# Editing a nanobody against a DUF3343 domain-containing protein

The target is a DUF3343 domain-containing protein from Chloroflexota.

Target sequence: MESLYGVVLFHSTSHTLRAEKVLQKAGISCKLIPVPRHLSSDCGVCLRIKRADKEVVRRVLEAARLEIEGVHEI

Starting nanobody, numbered sequentially along the chain: QVQLQESGGGLVQAGGSLRLSCAKSGRTYGILASGWFRQAPGKEREFVAAISWVTDKTNYADSVKGRFTILRDKGMNTAYLQMNSLEPEDTAVYYCAASESLRLTEENFAFWGQGTQVTVSS

Co-folded model of the target and the binder:
Amino acid sequence: MESLYGVVLFHSTSHTLRAEKVLQKAGISCKLIPVPRHLSSDCGVCLRIKRADKEVVRRVLEAARLEIEGVHEI
Amino acid sequence: QVQLQESGGGLVQAGGSLRLSCAKSGRTYGILASGWFRQAPGKEREFVAAISWVTDKTNYADSVKGRFTILRDKGMNTAYLQMNSLEPEDTAVYYCAASESLRLTEENFAFWGQGTQVTVSS
């Protein structure tokens, strides 16, 4: 009964919003949410993604030259 | 904007082979796929092949499966279309295209090159 989701953490709200746009253009489902209470981040928002998309999200964001703070399963 | 330049077109006899190249330059960040389309005189432009720069997944039109192969270099700046067993019906202007989507279908290609002529004689 593990979550089907992960979260991608970014260094700023600006990075998070740019990443959301990039993932939407790529066709990857994502949702802007508050950072979960058990995680620490440089900003208070992150992107929720499907857990199965973790690796493709990393590669898409890398191709867009968007640095991530981290990726966590939830 | 991303800029796309095709090369490698020309005249070839039926049964022959050609390799087309598409170099991308300029604003290339965020481009996730390259594709090839073609347009014969008096016909609408049609999809030929596409490849994801991220996943290496490919998509081919039925008419070219087994004869054409889309490839890319590891530098992520050049895509290729290897065309084997060419038929007169393959005669067309071939266009390179690019997409910001992981989907490899025609509607997702928004950036286009100038085209290169391929002519296959009988």
């Amino acid at each position: 009964m593990e979550s089907l989701y992960g979260v991608v953490l970014f260094h700023s709200t600006s990075h998070t919003l740019r990443a959301e746009k990039v993932l939407q253009k790529a066709g990857i489902s994502c949702k802007l949410i508050p950072v979960p209470r058990h995680l620490s981040s440089d900003c208070g928002v992150c992107l929720r993604i499907k857990r199965a998309d973790k690796e493709v999200v990393r590669r898409v964001l890398e191709a867009a030259r968007l640095e991530i703070e981290g990726v966590h399963e939830i | 904007q991303v800029q796309l330049q095709e090369s490698g077109g020309g005249l070839v006899q039926a049964g022959g082979s050609l390799r087309l190249s598409c170099a991308k330059s300029g604003r290339t960040y965020g481009i996730l796929a390259s594709g090839w389309f073609r347009q014969a005189p008096g016909k609408e432009r049609e999809f030929v092949a596409a490849i994801s720069w991220v996943t290496d997944k490919t998509n081919y039109a039925d008419s070219v499966k087994g004869r054409f192969t889309i490839l890319r270099d590891k530098g992520m700046n050049t895509a290729y279309l290897q065309m084997n067993s060419l038929e007169p019906e393959d005669t067309a202007v071939y266009y390179c295209a690019a997409s910001e989507s992981l989907r490899l279908t025609e509607e997702n290609f928004a950036f286009w090159g100038q085209g290169t002529q391929v002519t296959v004689s009988s």

Nothing here was measured: every structure and every effect on binding is a model's prediction.

## V54I

The binder's V54, in CDR2, lies against the target's R59 and hydrogen-bonds to it through the backbone. The predicted effect of V54I is to strengthen binding, and this mutant becomes the running best.

I54 keeps both interactions and also meets the target's V60. Isoleucine retains valine's branched shape and adds one carbon, which may give a snugger fit against this helix.

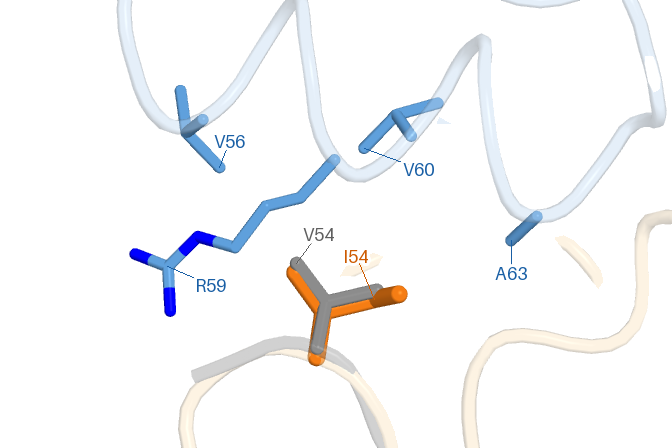
V54I beside the target's V56, R59, V60 and A63, with the old side chain gray, the new one orange and target residues blue. Dashes in these pictures mark polar contacts in a single prediction; the discussion ignores those that don't recur across predictions.

## I54A/R103F

This mutant shortens I54, the binder's contact with R59 and V60, and replaces R103 in CDR3, which only grazes the target's A26. Carrying I54A/R103F, the binder is expected to attach far less firmly, so neither edit is kept.

No reliable bound arrangement emerges. Alanine removes most of a nonpolar contact, a plausible cost, but its effect cannot be separated from that of the phenylalanine.

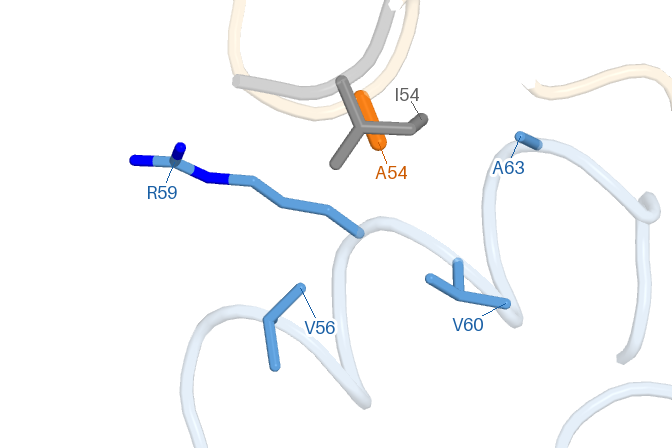
I54A with the target's V56, R59, V60 and A63.

## S101Y/L102Q

In CDR3, the binder's S101 brushes the target's K25 and A26, while L102 rests on I28 and V60 and forms a backbone-to-backbone hydrogen bond with A26. Compared with the running best, S101Y/L102Q is predicted to bind much worse, and it is dropped.

The complex cannot be modelled with confidence. Glutamine brings a polar amide to a nonpolar patch, and tyrosine may crowd the loop; either could be responsible.

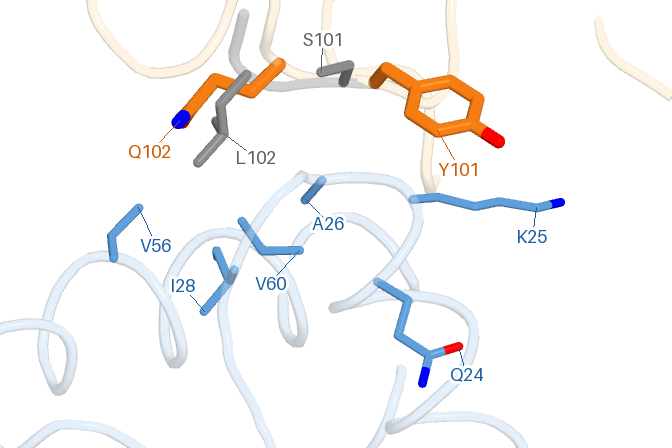
S101Y/L102Q with the target's Q24, K25, A26, I28, V56 and V60.

## Y29F

In the running best, Y29 of CDR1 leans on the target's A64 and R65. For the Y29F mutant, the computed affinity holds about steady, and tyrosine stays.

F29 still lies against R65 but no longer engages A64. The tyrosine hydroxyl, the only difference between the two side chains, apparently contributes little.

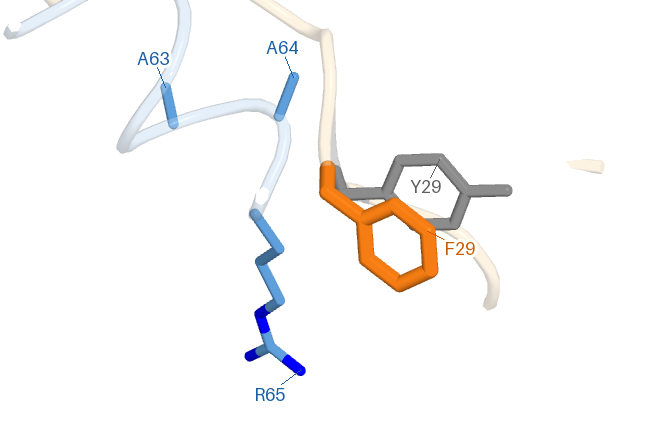
Y29F with the target's A63, A64 and R65.

## S101Q

Here the binder's S101, in light contact with K25 and A26, changes alone. Against the running best, S101Q is predicted to make a poorer binder, so serine remains.

Q101 touches the same residues just as lightly, and the contacts do not explain the decline. A small side chain may simply suit this stretch of CDR3 better.

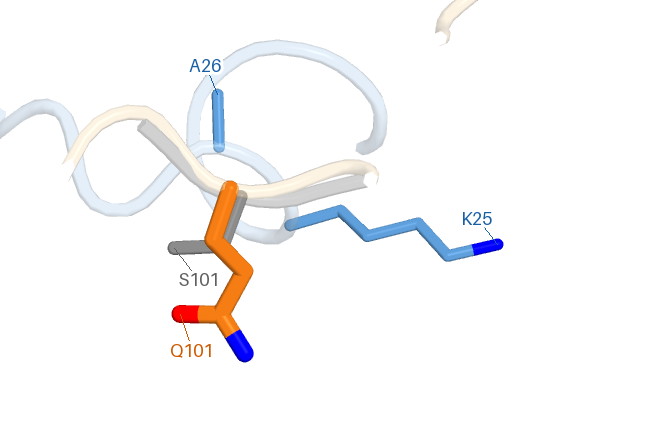
S101Q with the target's K25 and A26.

## Y29E/N108F

This mutant replaces the binder's Y29, which sits against A64 and R65, and N108, a CDR3 residue with no lasting target contact. With Y29E/N108F, affinity is expected to rise, and both edits enter the running best.

E29 preserves the packing and adds a salt bridge to R65, whose positive charge complements the carboxylate. F108 makes no lasting contact either. The charge pair is the more visible explanation, but neither edit is tested alone, and an indirect contribution from F108 remains possible.

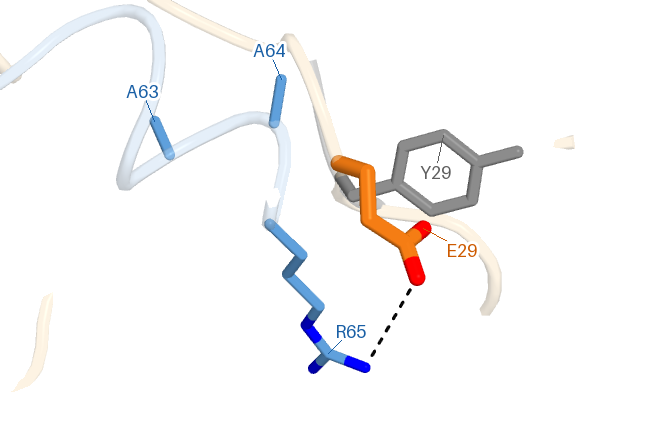
Y29E with the target's A63, A64 and R65.

## T55F

The binder's T55, in CDR2, just reaches the target's V56. What T55F does to predicted binding is leave it essentially as is, and the edit is not adopted.

The new ring does settle against V56. Burying nonpolar surface often helps, but any gain here seems too small to matter or is offset by some cost.

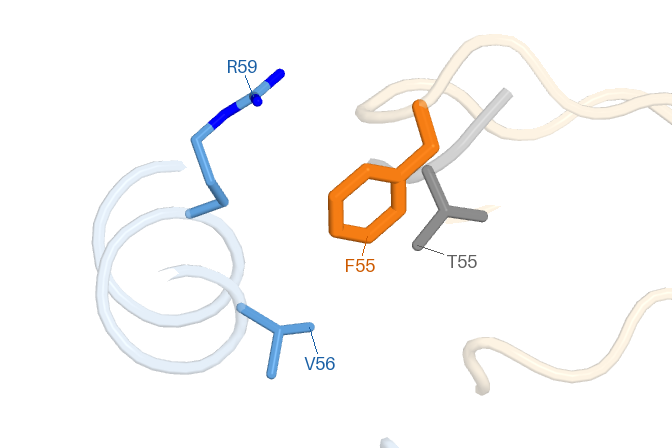
T55F with the target's V56 and R59.

## G30W

The binder's G30, in CDR1, makes a backbone-to-backbone hydrogen bond with the target's A63. Carrying G30W, the binder is predicted to hold the target much less firmly, so glycine stays.

The model finds no convincing placement for this mutant. Lacking a side chain, glycine permits close backbone approach and unusual backbone angles, and tryptophan probably interferes with one or both.

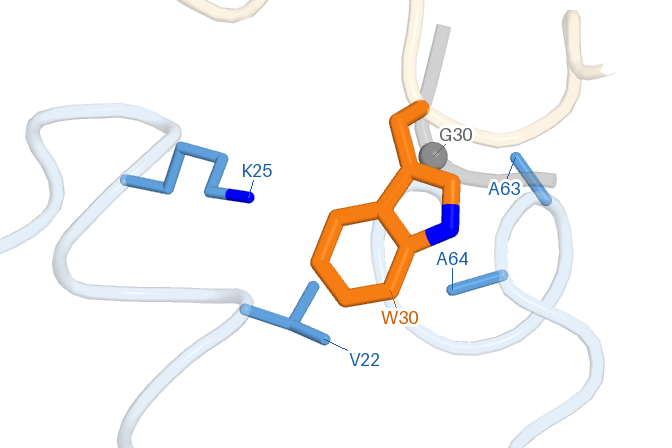
G30W with the target's V22, K25, A63 and A64.

## L102G

The binder's L102 now nestles against A26, I28 and V60, with its backbone bonded to that of A26. Set against the running best, the L102G mutant is judged far worse in modelled binding and is discarded.

Its position on the target becomes uncertain. Glycine could in principle still make the backbone bond, so the result suggests that the leucine side chain matters, both covering the nonpolar patch and steadying the loop.

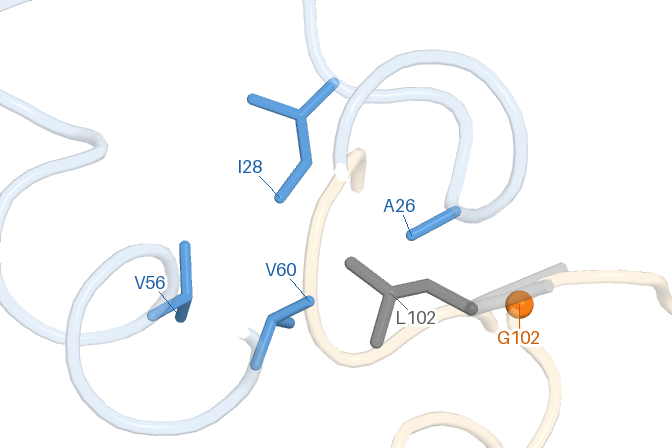
L102G with the target's A26, I28, V56 and V60.

## W53F

The binder's W53 sits in CDR2 beside I54 and has no persistent contact with the target. For the W53F mutant, the predicted affinity improves, making it the new running best.

F53 has no persistent contact either, so the interface offers no direct explanation. A smaller aromatic ring may help CDR2 settle into a favorable shape.

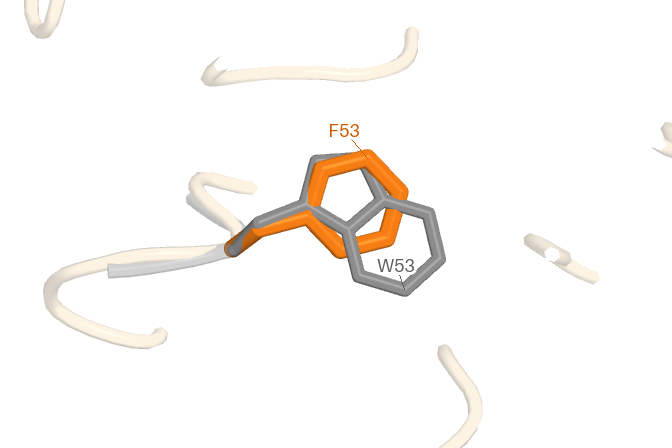
W53F, with no target residue near enough to be drawn.

## I54L/L102F

These edits alter two binder residues that share the target's V60: I54, which also contacts R59, and L102, which also contacts A26 and I28. Against the running best, I54L/L102F is predicted to leave a far poorer binder, and both edits are rejected.

No dependable pose is found, although both replacements are hydrophobic. Leucine shifts the branch point and phenylalanine adds a broad, flat ring, so shape likely matters at one or both positions.

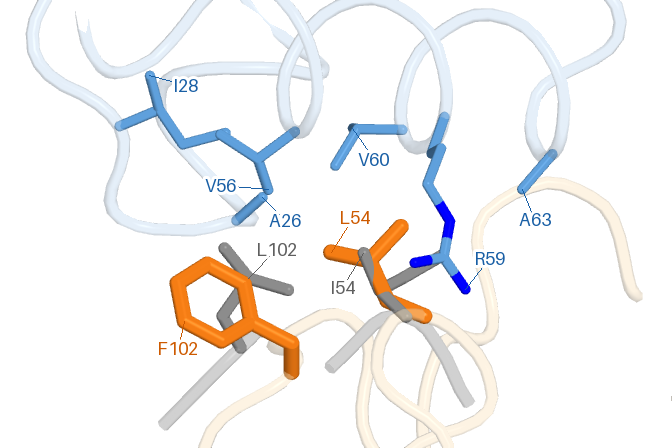
I54L/L102F with the target's A26, I28, V56, R59, V60 and A63.

## R103P

In the running best, the binder's R103 skims the target's G27. Should the binder carry R103P, its computed affinity falls steeply, so arginine is retained.

P103 lightly touches A26 instead, and the binder's S101 gains a hydrogen bond to the backbone of K25, which evidently does not compensate. Proline restricts the backbone and lacks an amide hydrogen, so it may distort the loop next to L102.

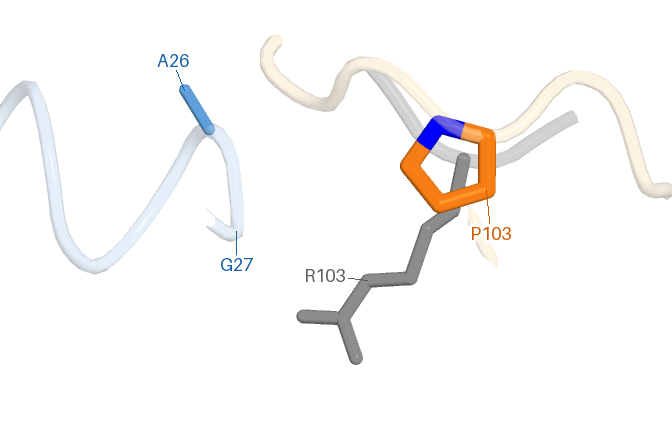
R103P with the target's A26 and G27.

## F53Q

This edit puts a polar amide in place of the binder's F53, which makes no steady target contact. According to the model, F53Q weakens binding, and phenylalanine stays.

Q53 likewise forms no steady contact. With phenylalanine preferred to both tryptophan and glutamine, a medium-sized nonpolar ring may best support the loop, though the contacts cannot confirm this.

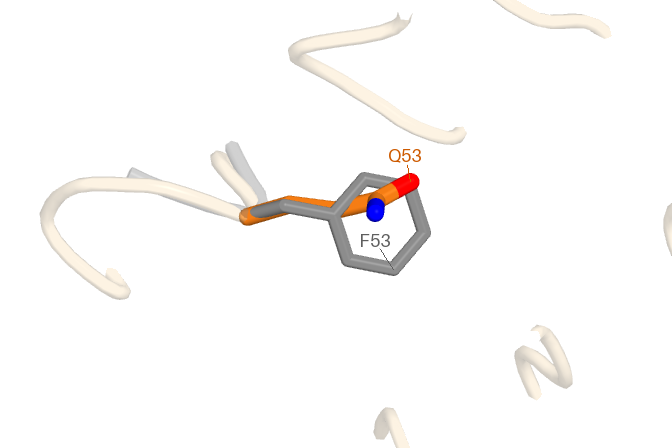
F53Q, with no target residue within drawing range.

## I54V

This mutant restores the starting valine in place of the binder's I54, which contacts R59 and V60. Carrying I54V, the binder is expected to attach less firmly, and isoleucine is kept.

V54 maintains the backbone bond to R59 and, in this background, reaches both R59 and V60. Isoleucine is thus favored in two backgrounds, but merely touching V60 cannot be the reason. How fully the side chain fills the space is a likelier one.

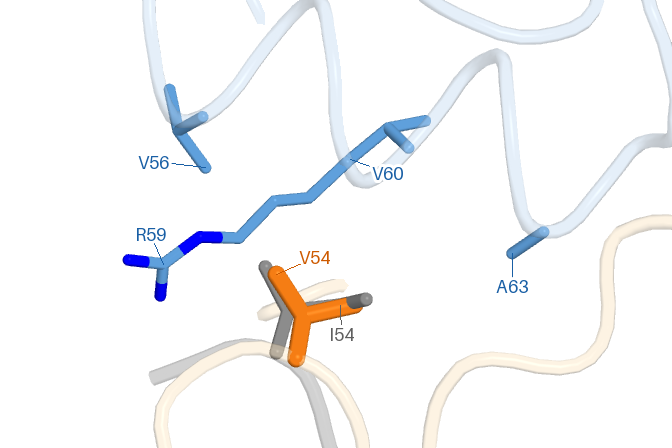
I54V with the target's V56, R59, V60 and A63.

## L32I/R103Y

The binder's L32, in CDR1, presses on the target's A26 and V60, while R103 only brushes G27. Compared with the running best, L32I/R103Y is predicted to bind worse, and neither edit is carried forward.

I32 makes only glancing contact with A26, V60 and A63, as does Y103 with A26 and G27. Branching closer to the backbone may loosen the packing at position 32, although the tyrosine could share the blame.

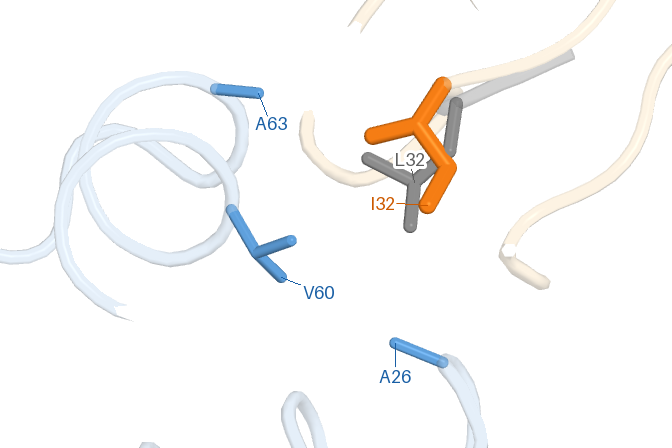
L32I with the target's A26, V60 and A63.

## G30A

This edit adds a single methyl group to the binder's G30, whose backbone bonds to that of A63. For the G30A mutant, the predicted affinity declines sharply, and the running best is unchanged.

A30 has no stable target contact, and the neighboring E29 loses its packing against A64 and R65. The binder's S101 picks up a hydrogen bond to the backbone of A26, without rescuing the result. Since alanine and tryptophan both fare so poorly, this turn of CDR1 appears to need glycine itself.

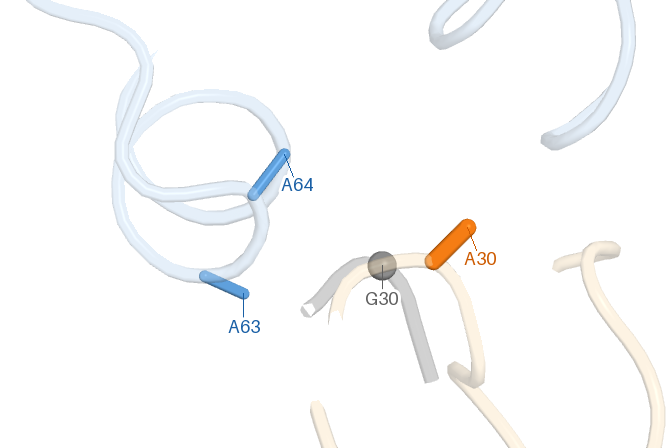
G30A with the target's A63 and A64.

## The best design and what the target favors

The best design overall carries Y29E/W53F/V54I/N108F. It is predicted to bind far better than the starting nanobody, and its modelled interface is moderately confident.

Final sequence: QVQLQESGGGLVQAGGSLRLSCAKSGRTEGILASGWFRQAPGKEREFVAAISFITDKTNYADSVKGRFTILRDKGMNTAYLQMNSLEPEDTAVYYCAASESLRLTEEFFAFWGQGTQVTVSS

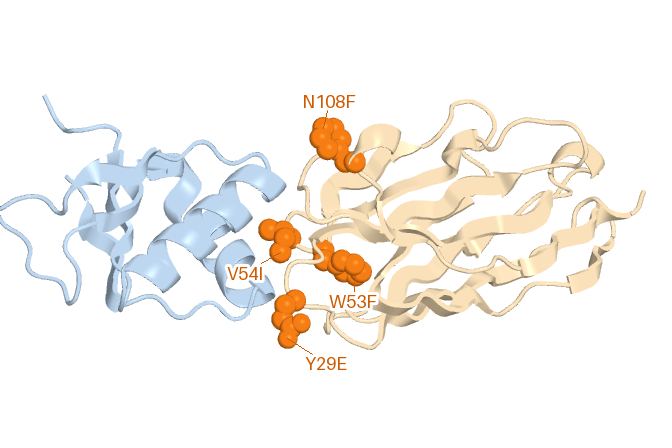
The final complex, with the target pale blue, the binder pale orange and the side chains that differ from the start as orange spheres.

The predictions favor closely fitting aliphatic side chains around the target's V60. The binder's L102 covers A26, I28 and V60, L32 meets A26 and V60, and I54 spans R59 and V60. Isoleucine is preferred to valine at 54, and every mutant that replaces either leucine fares worse, although only L102G tests such a change alone.

Around this core, backbone hydrogen bonds join the binder's G30 to A63, I54 to R59 and L102 to A26. Acidic side chains meet two of the target's positive charges: E29 pairs with R65, and E100 with K25. E29 arrives together with F108 and E100 is never varied, so their individual worth is inferred. Away from direct contact, phenylalanine is the preferred residue tried at 53.

The predictions argue against any side chain at 30, loss of the side chain at 102, proline at 103 and glutamine at 53 or 101. Extra contact, as from phenylalanine at 55, brings no automatic gain. What they favor is a snug nonpolar core, complementary charges around it, and loops that keep their backbones close to the target.